Side-chain edits at the interface of a nanobody with an NleG effector

The target was a T3SS effector of the NleG family from Escherichia coli, with the sequence: RSTSKTPSYTKSVSWQHHPQSQESIQDKISQCKFPVSSGNFQCPPESIQCPITLERPEEGVFVKNSDSSAVCTLFDVDALSRVVNDGSVHPLTRAPITPSMIVKPEECKYDPARGSFIIKDS

The starting binder was a nanobody, numbered here sequentially along its chain: EVQLVESGGRLVRTGGSLRLSCAASGRTSSIKIAGWFRQAPGKEREVVAAINVSGGRTWHADFVKGRFTISRDNAKNTVYLQMNSLKPEDTAVYYCAAQDERLWLIDSISYWGQGTQVTVSS

Computed backbone of the complex, before any changes:
């Protein structure tokens, strides 16, 4: 029986980011990553997980859902770095990832009304 | 070698409820994450919800939190999406998906169903 998946399901190369763009995003990840612990935020424990891996990350990083969004998402650093290296877009919103979307944990808080993390009002 | 068959999509009124099912068959022991994506006309396919098969951890996109609930019946190899408080913007083809890795990304999905249409009328 034909059980082989088509090898070409993996889309051939789509648009790749410029190397400087990817390096700039990776630099921001390094600057903004943090060790995740249960006491970092006032939130339910199940809210501390990466939507790519469906696990609590050991090292995490917050990414805004878009440049204009107040909502941010916690990702596992290694998983997000793979997305960026592949030239991919934001895993949830499919917006282009920009360095300004990557933020430090102290810029974020948990909003229980939304059930999500958001950028703090300045 | 894994087949996914969705069922349950239909026309419902705004505020209504609907339960989608996705039965998996074949060599299902390799599946680590299962869940749902959706695609509205003229839009890109987007992630809706996921469940970690072994640990049962669930994740839901912000735009469905509090309204949709993913669950799984391990004995039946079936994943469900309970959809409550439906809105016209939930109108889309809903795709069941399964992944052999802990990597819930649209471009890395191992198996896709054919989709089931959900239409929410005003």
């Amino acid at each position: 029986r034909s059980t082989s998946k088509t090898p070409s399901y993996t889309k051939s190369v789509s648009w790749q980011h410029h190397p400087q763009s990817q390096e700039s995003i990776q630099d921001k990840i390094s600057q903004c990553k943090f060790p995740v612990s249960s006491g970092n935020f006032q939130c339910p424990p199940e809210s501390i997980q990466c939507p790519i891996t469906l696990e609590r990350p050991e090292e995490g990083v917050f990414v805004k859902n878009s440049d204009s969004s107040a909502v941010c998402t916690l990702f596992d650093v290694d998983a997000l770095s793979r997305v960026v290296n592949d030239g991919s877009v934001h895993p949830l919103t499919r917006a282009p990832i920009t360095p300004s979307m990557i933020v430090k944990p102290e810029e974020c808080k948990y909003d229980p009304a939304r059930g999500s993390f958001i950028i703090k009002d300045s | 070698e894994v087949q996914l068959v969705e069922s349950g999509g239909r026309l419902v009124r705004t505020g209504g409820s609907l339960r989608l099912s996705c039965a998996a068959s074949g060599r299902t022991s390799s599946i680590k994450i299962a869940g749902w994506f959706r695609q509205a006309p003229g839009k890109e396919r987007e992630v809706v919800a996921a469940i970690n098969v072994s640990g049962g951890r669930t994740w839901h996109a912000d735009f469905v939190k509090g309204r949709f609930t993913i669950s799984r019946d391990n004995a039946k190899n079936t994943v469900y999406l309970q959809m409550n408080s439906l809105k016209p913007e939930d109108t889309a083809v809903y795709y069941c998906a399964a992944q052999d890795e802990r990597l819930w990304l649209i471009d890395s999905i191992s198996y896709w169903g054919q989709g089931t249409q959900v239409t929410v009328s005003s």

All structures and binding outcomes were predicted from modeled complexes, and none was measured.

In the first mutant, T58N with L103Y, the binder's predicted hold on the target was stronger. In CDR3, Leu103 had rested against target Ile52, whereas Tyr103 also reached Thr53, Ala79 and Arg82. Position 58 in CDR2 kept its backbone hydrogen bond to target Gln49. The ring's wider coverage offered a plausible explanation, although the edits were not separated. Both entered the parent sequence.

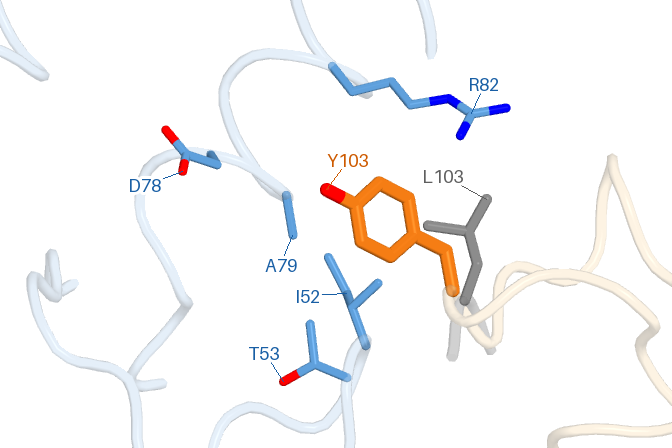
L103Y, with the old side chain in gray, the new in orange, and target Ile52, Thr53, Ala79 and Arg82 in blue. Here and below, any dashes link polar atoms that lie close in one sampled model; the text counts only contacts that most of the models share.

Once N58L and L105Y were made, the modeled interaction was undermined. The backbone bond at binder position 58 again persisted. In CDR3, Leu105 had contacted target Ile52, Val83 and Pro91; Tyr105 left Ile52, met Ser88 and hydrogen-bonded to Asp86. Despite this new bond, neither edit was kept.

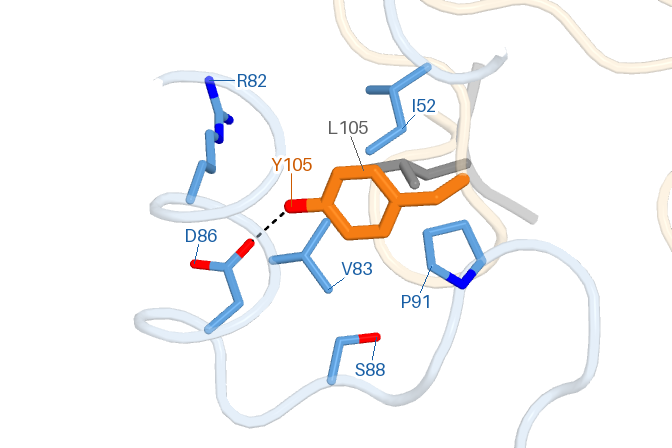
L105Y beside target Ile52, Val83, Asp86, Ser88 and Pro91.

W59I with Y103N was evaluated for its effect on binding, and the prediction was strongly unfavorable. In CDR2, Ile59 retained target Pro51 and Leu54 but lost Leu92, while Asn103 only grazed target Ile52 and Arg82. Binder Glu101 also lost its salt bridge to Arg82, and binder Trp104 its packing against Ile52. The smaller side chains apparently covered too little surface, and the mutant was discarded.

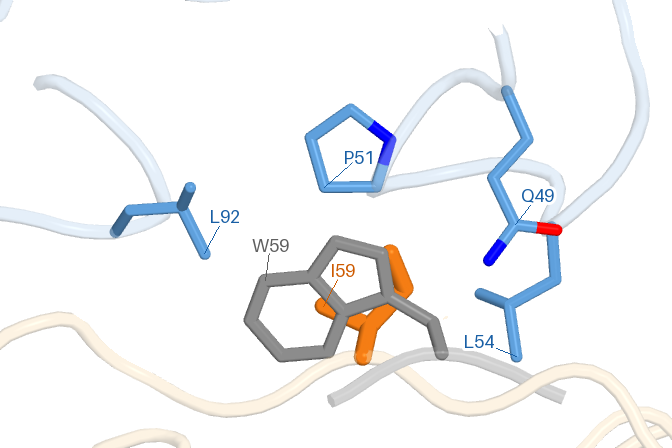
W59I beside target Gln49, Pro51, Leu54 and Leu92.

In the W59S and L105N mutant, the binder's computed hold was stronger. Both positions gave up hydrophobic packing: Ser59 merely brushed target Gln49 and Leu54, and Asn105 target Val83, Ser88 and Arg94. Elsewhere, binder Ile33, Arg57 and Tyr103 gained contacts with target Leu54, Gln49 and Val83, respectively. The binder may have settled differently, though the local contacts did not explain the gain. Both edits were carried forward.

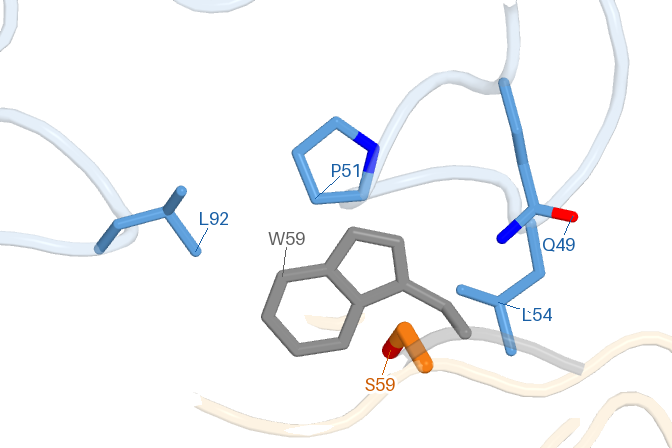
W59S beside target Gln49, Pro51, Leu54 and Leu92.

Once A50R and R57S were introduced into CDR2, the predicted interaction was severely undermined. Ala50 had lightly touched target Leu54; Arg50 lay against it and hydrogen-bonded to the Pro51 backbone. However, Ser57 surrendered the packing against target Gln49, and binder Asn58 lost its backbone bond there. Loosening around Gln49 may have outweighed the gains, and the parent sequence stood.

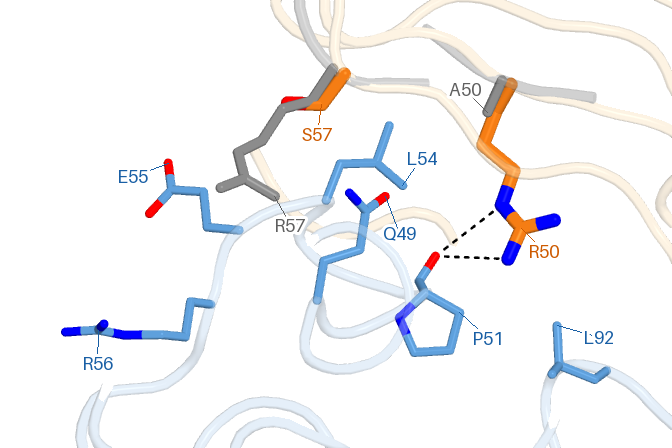
A50R and R57S near target Gln49, Pro51 and Leu54.

N52Y, R102T and I106D were evaluated together, and the computed effect on binding was strongly unfavorable. In the parent sequence, Asn52 of CDR2 touched target Leu54 and hydrogen-bonded to Glu55. In CDR3, Arg102 formed a salt bridge with that glutamate, and Ile106 grazed target Arg94. The mutant could not be placed reliably and was dropped, leaving the loss of partners for Glu55 a tentative explanation.

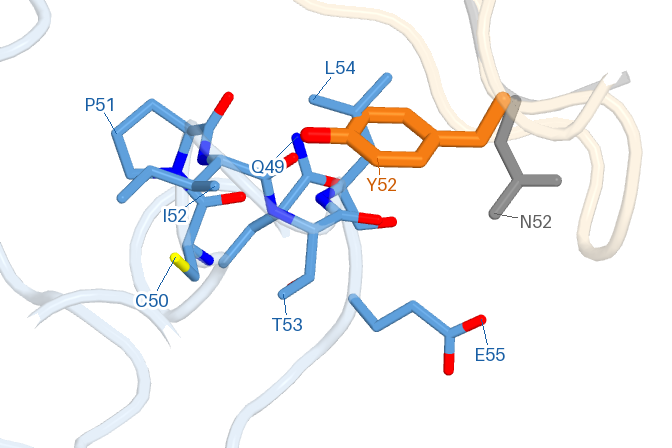
N52Y laid onto the earlier design's pose, near target Leu54 and Glu55.

In the mutant combining E101Q, Y103F and W104V, the predicted hold was far weaker. These CDR3 edits removed the charge that paired with target Arg82, the hydroxyl suited to bonding the Val83 backbone, and the indole that lay against Ile52. No dependable complex emerged to show which loss mattered, and none of the edits was retained.

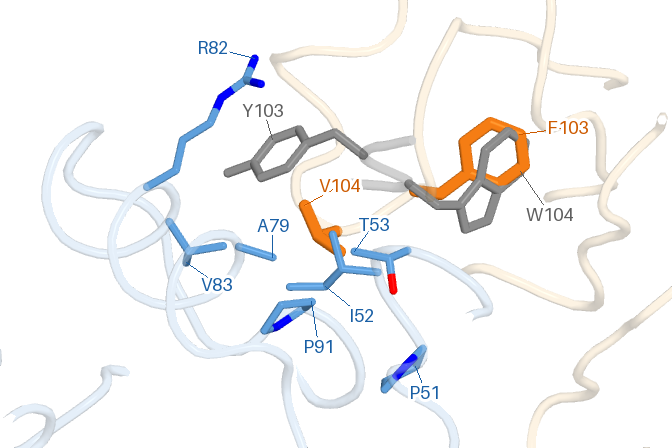
Y103F and W104V laid onto the earlier design's pose, near target Ile52, Arg82 and Val83.

Once S59R and Y103P were made, the modeled interaction was greatly weakened. Binder Ser59 had made little contact, but Tyr103 had spanned target Ile52, Ala79, Arg82 and Val83. Proline lacks that reach and constrains the backbone, so it may have disrupted CDR3, although the mutant's pose was uncertain and arginine could also have contributed. The parent sequence was kept.

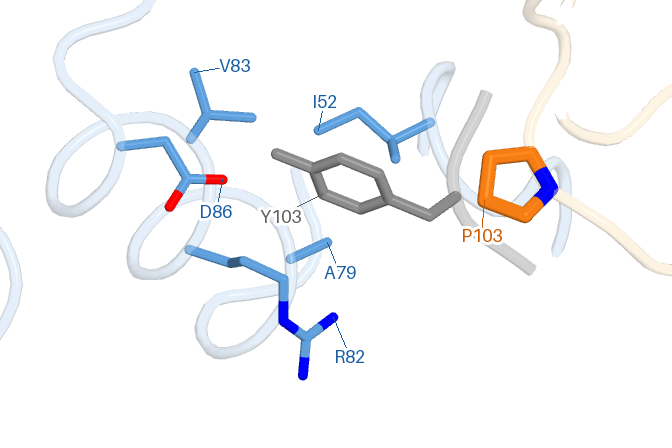
Y103P beside target Ile52, Ala79, Arg82 and Val83.

W104Y with N105Q was assessed next, and the prediction for binding was highly unfavorable. Binder Trp104 had engaged target Ile52 through both packing and a backbone-to-backbone hydrogen bond, whereas Asn105 had made only glancing contacts. Tyrosine may have replaced the larger indole poorly, but without a trustworthy pose the cause remained open. Both edits were set aside.

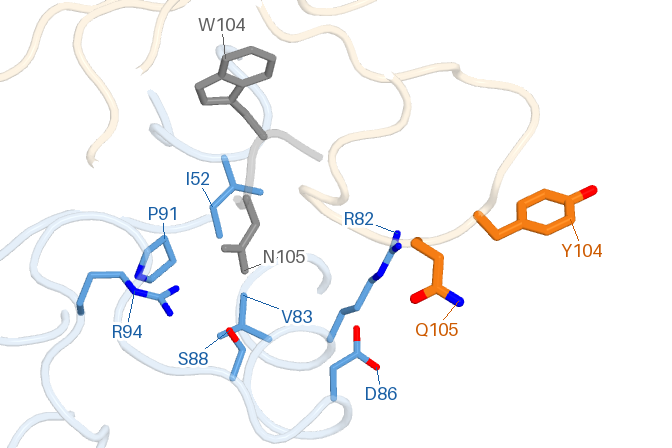
W104Y and N105Q laid onto the earlier design's pose, near target Ile52, Val83 and Ser88.

In the N105Y and D107E mutant, the expected hold on the target was much weaker. Tyr105 gained packing against target Ile52 and Val83 and a hydrogen bond to Asp86. Glu107, also in CDR3, preserved the bond to target Ser88 and added a salt bridge to Arg94. Yet binder Tyr103 lost both its packing and its hydrogen bond at Val83, suggesting that bulk at 105 competed for that surface. The mutant was rejected.

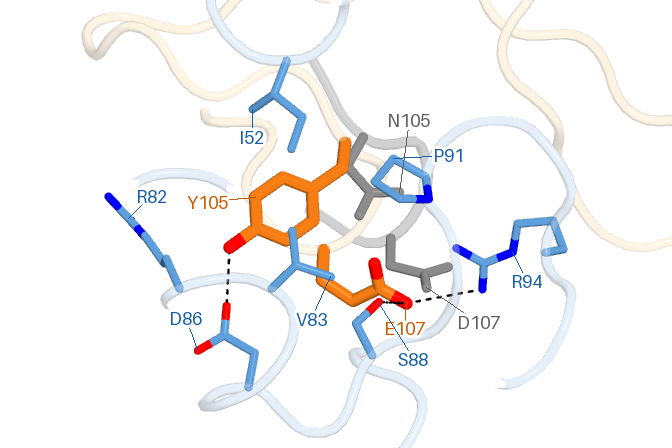
N105Y and D107E beside target Ile52, Val83, Asp86, Ser88 and Arg94.

Once Y103F and W104F were made, the predicted interaction was undermined. Phe103 preserved the tyrosine's packing but, lacking a hydroxyl, lost the bond to the target Val83 backbone. Phe104 kept the backbone bond to target Ile52 but lost the packing there. Aromatic character alone therefore seemed insufficient for this pair of positions, and the parent sequence remained.

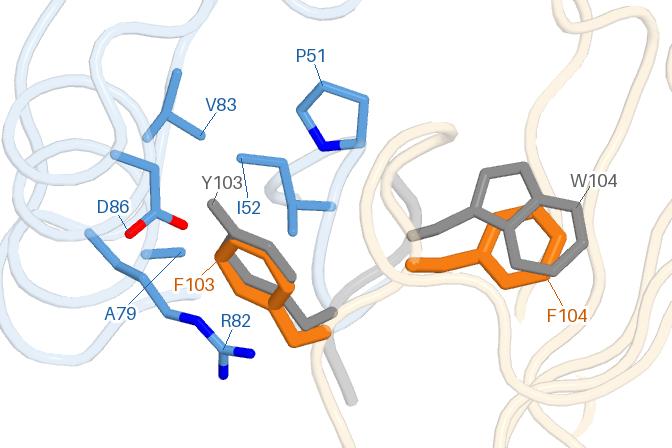
Y103F and W104F beside target Ile52, Ala79, Arg82 and Val83.

In the mutant carrying N52S, R57K and S59W, the modeled hold was stronger. Ser52 gave up the hydrogen bond to target Glu55, but Lys57 formed a salt bridge with it, replacing the arginine's contact with target Gln49. The restored Trp59 covered target Gln49, Pro51, Leu54 and Leu92, and binder framework Val47 regained Leu92. Charge pairing and nonpolar burial plausibly acted together, and all three edits joined the parent sequence.

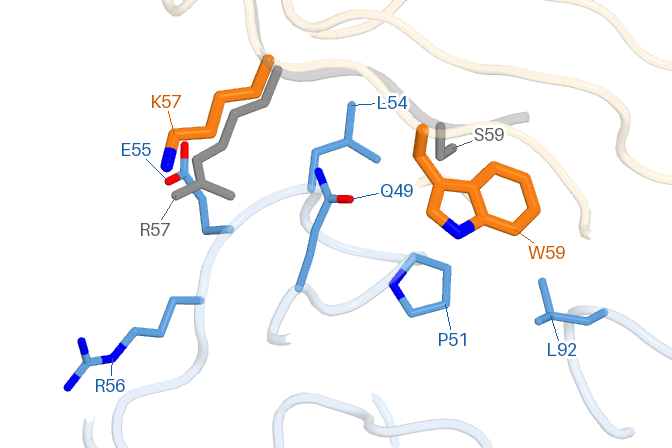
R57K and S59W beside target Gln49, Pro51, Leu54, Glu55 and Leu92.

Once R102G and N105L were introduced, the computed interaction was weakened. Gly102 forfeited the salt bridge to target Glu55. Leu105 sat more closely than asparagine against target Ile52, Val83 and Pro91, but binder Tyr103 lost its Val83 contacts and binder Asp107 its bond to target Ser88. As with tyrosine, a larger residue at 105 appeared to displace its neighbors. Neither edit was adopted.

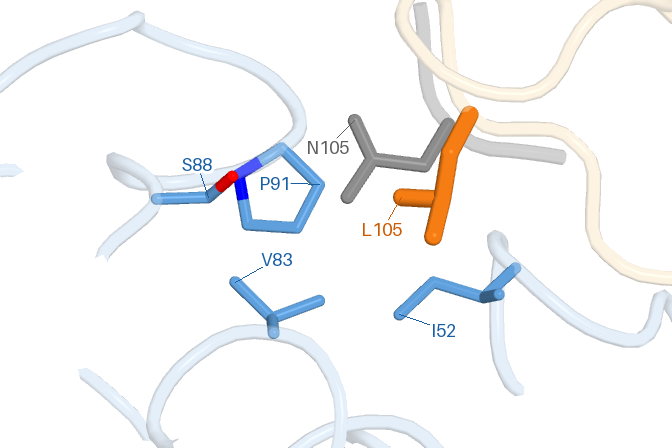
N105L beside target Ile52, Val83, Ser88 and Pro91.

K57F, W59E and W104V were evaluated jointly, and the predicted effect on binding was strongly unfavorable. The edits removed the lysine paired with target Glu55, put a charge where tryptophan had covered target Pro51, Leu54 and Leu92, and shortened the side chain against target Ile52. Any of these could have been costly, but no reliable pose was obtained, and the mutant was abandoned.

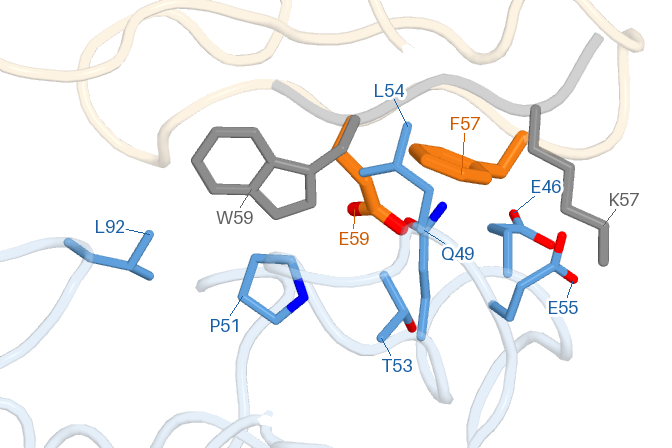
K57F and W59E laid onto the earlier design's pose, near target Pro51, Leu54, Glu55 and Leu92.

In the A50E and E101D mutant, the predicted hold was far weaker. Binder Ala50 had rested against target Leu54, a poor neighbor for a carboxylate, and Glu101 had paired with target Arg82, which the shorter aspartate might not reach. These explanations remained conjectures because the binder's placement was unresolved. The parent sequence was unchanged.

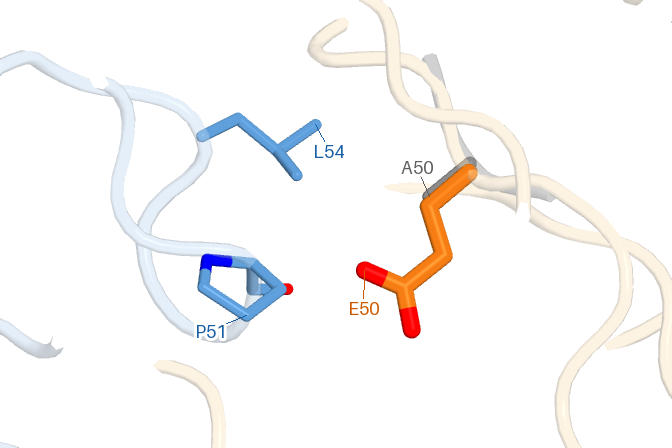
A50E laid onto the earlier design's pose, near target Pro51 and Leu54.

The best design overall carried N52S, R57K, T58N, L103Y and L105N. Its interface was modeled with confidence, and it was predicted to bind far better than the starting nanobody. Its sequence was: EVQLVESGGRLVRTGGSLRLSCAASGRTSSIKIAGWFRQAPGKEREVVAAISVSGGKNWHADFVKGRFTISRDNAKNTVYLQMNSLKPEDTAVYYCAAQDERYWNIDSISYWGQGTQVTVSS

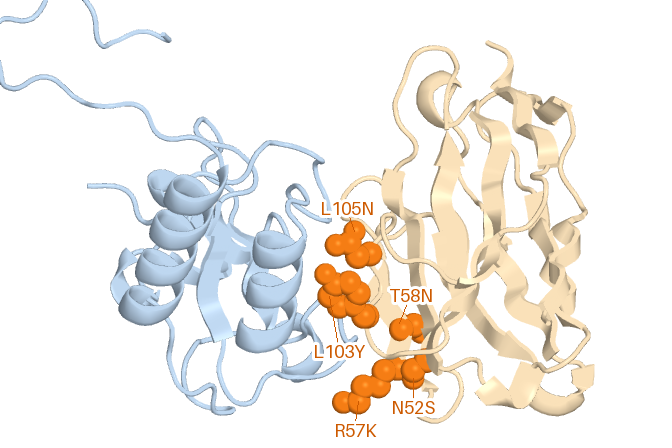
The final complex, with the target pale blue, the binder pale orange, and side chains differing from the start as orange spheres.

Because no edit was tested alone, preferences at individual positions remained inferences. In CDR3, the predictions favored tyrosine at 103, covering target Ile52, Ala79, Arg82 and Val83 and bonding to the Val83 backbone, together with tryptophan at 104 against Ile52 and a small polar residue at 105. The target's nonpolar Pro51, Leu54 and Leu92 were met by binder Ile33, Val47, Ala50 and Trp59, although serine at 59 was accommodated alongside L105N. Binder position 58 held target Gln49 through a backbone bond.

Around these contacts, the predictions favored complementary charges: binder Lys57 and Arg102 for target Glu55, binder Glu101 for target Arg82, and binder Glu44 and Asp107 for target Arg94. They disfavored mutants that replaced Tyr103 or Trp104, placed a long charged side chain at 50, or enlarged Asn105, even when the new residue made additional contacts of its own.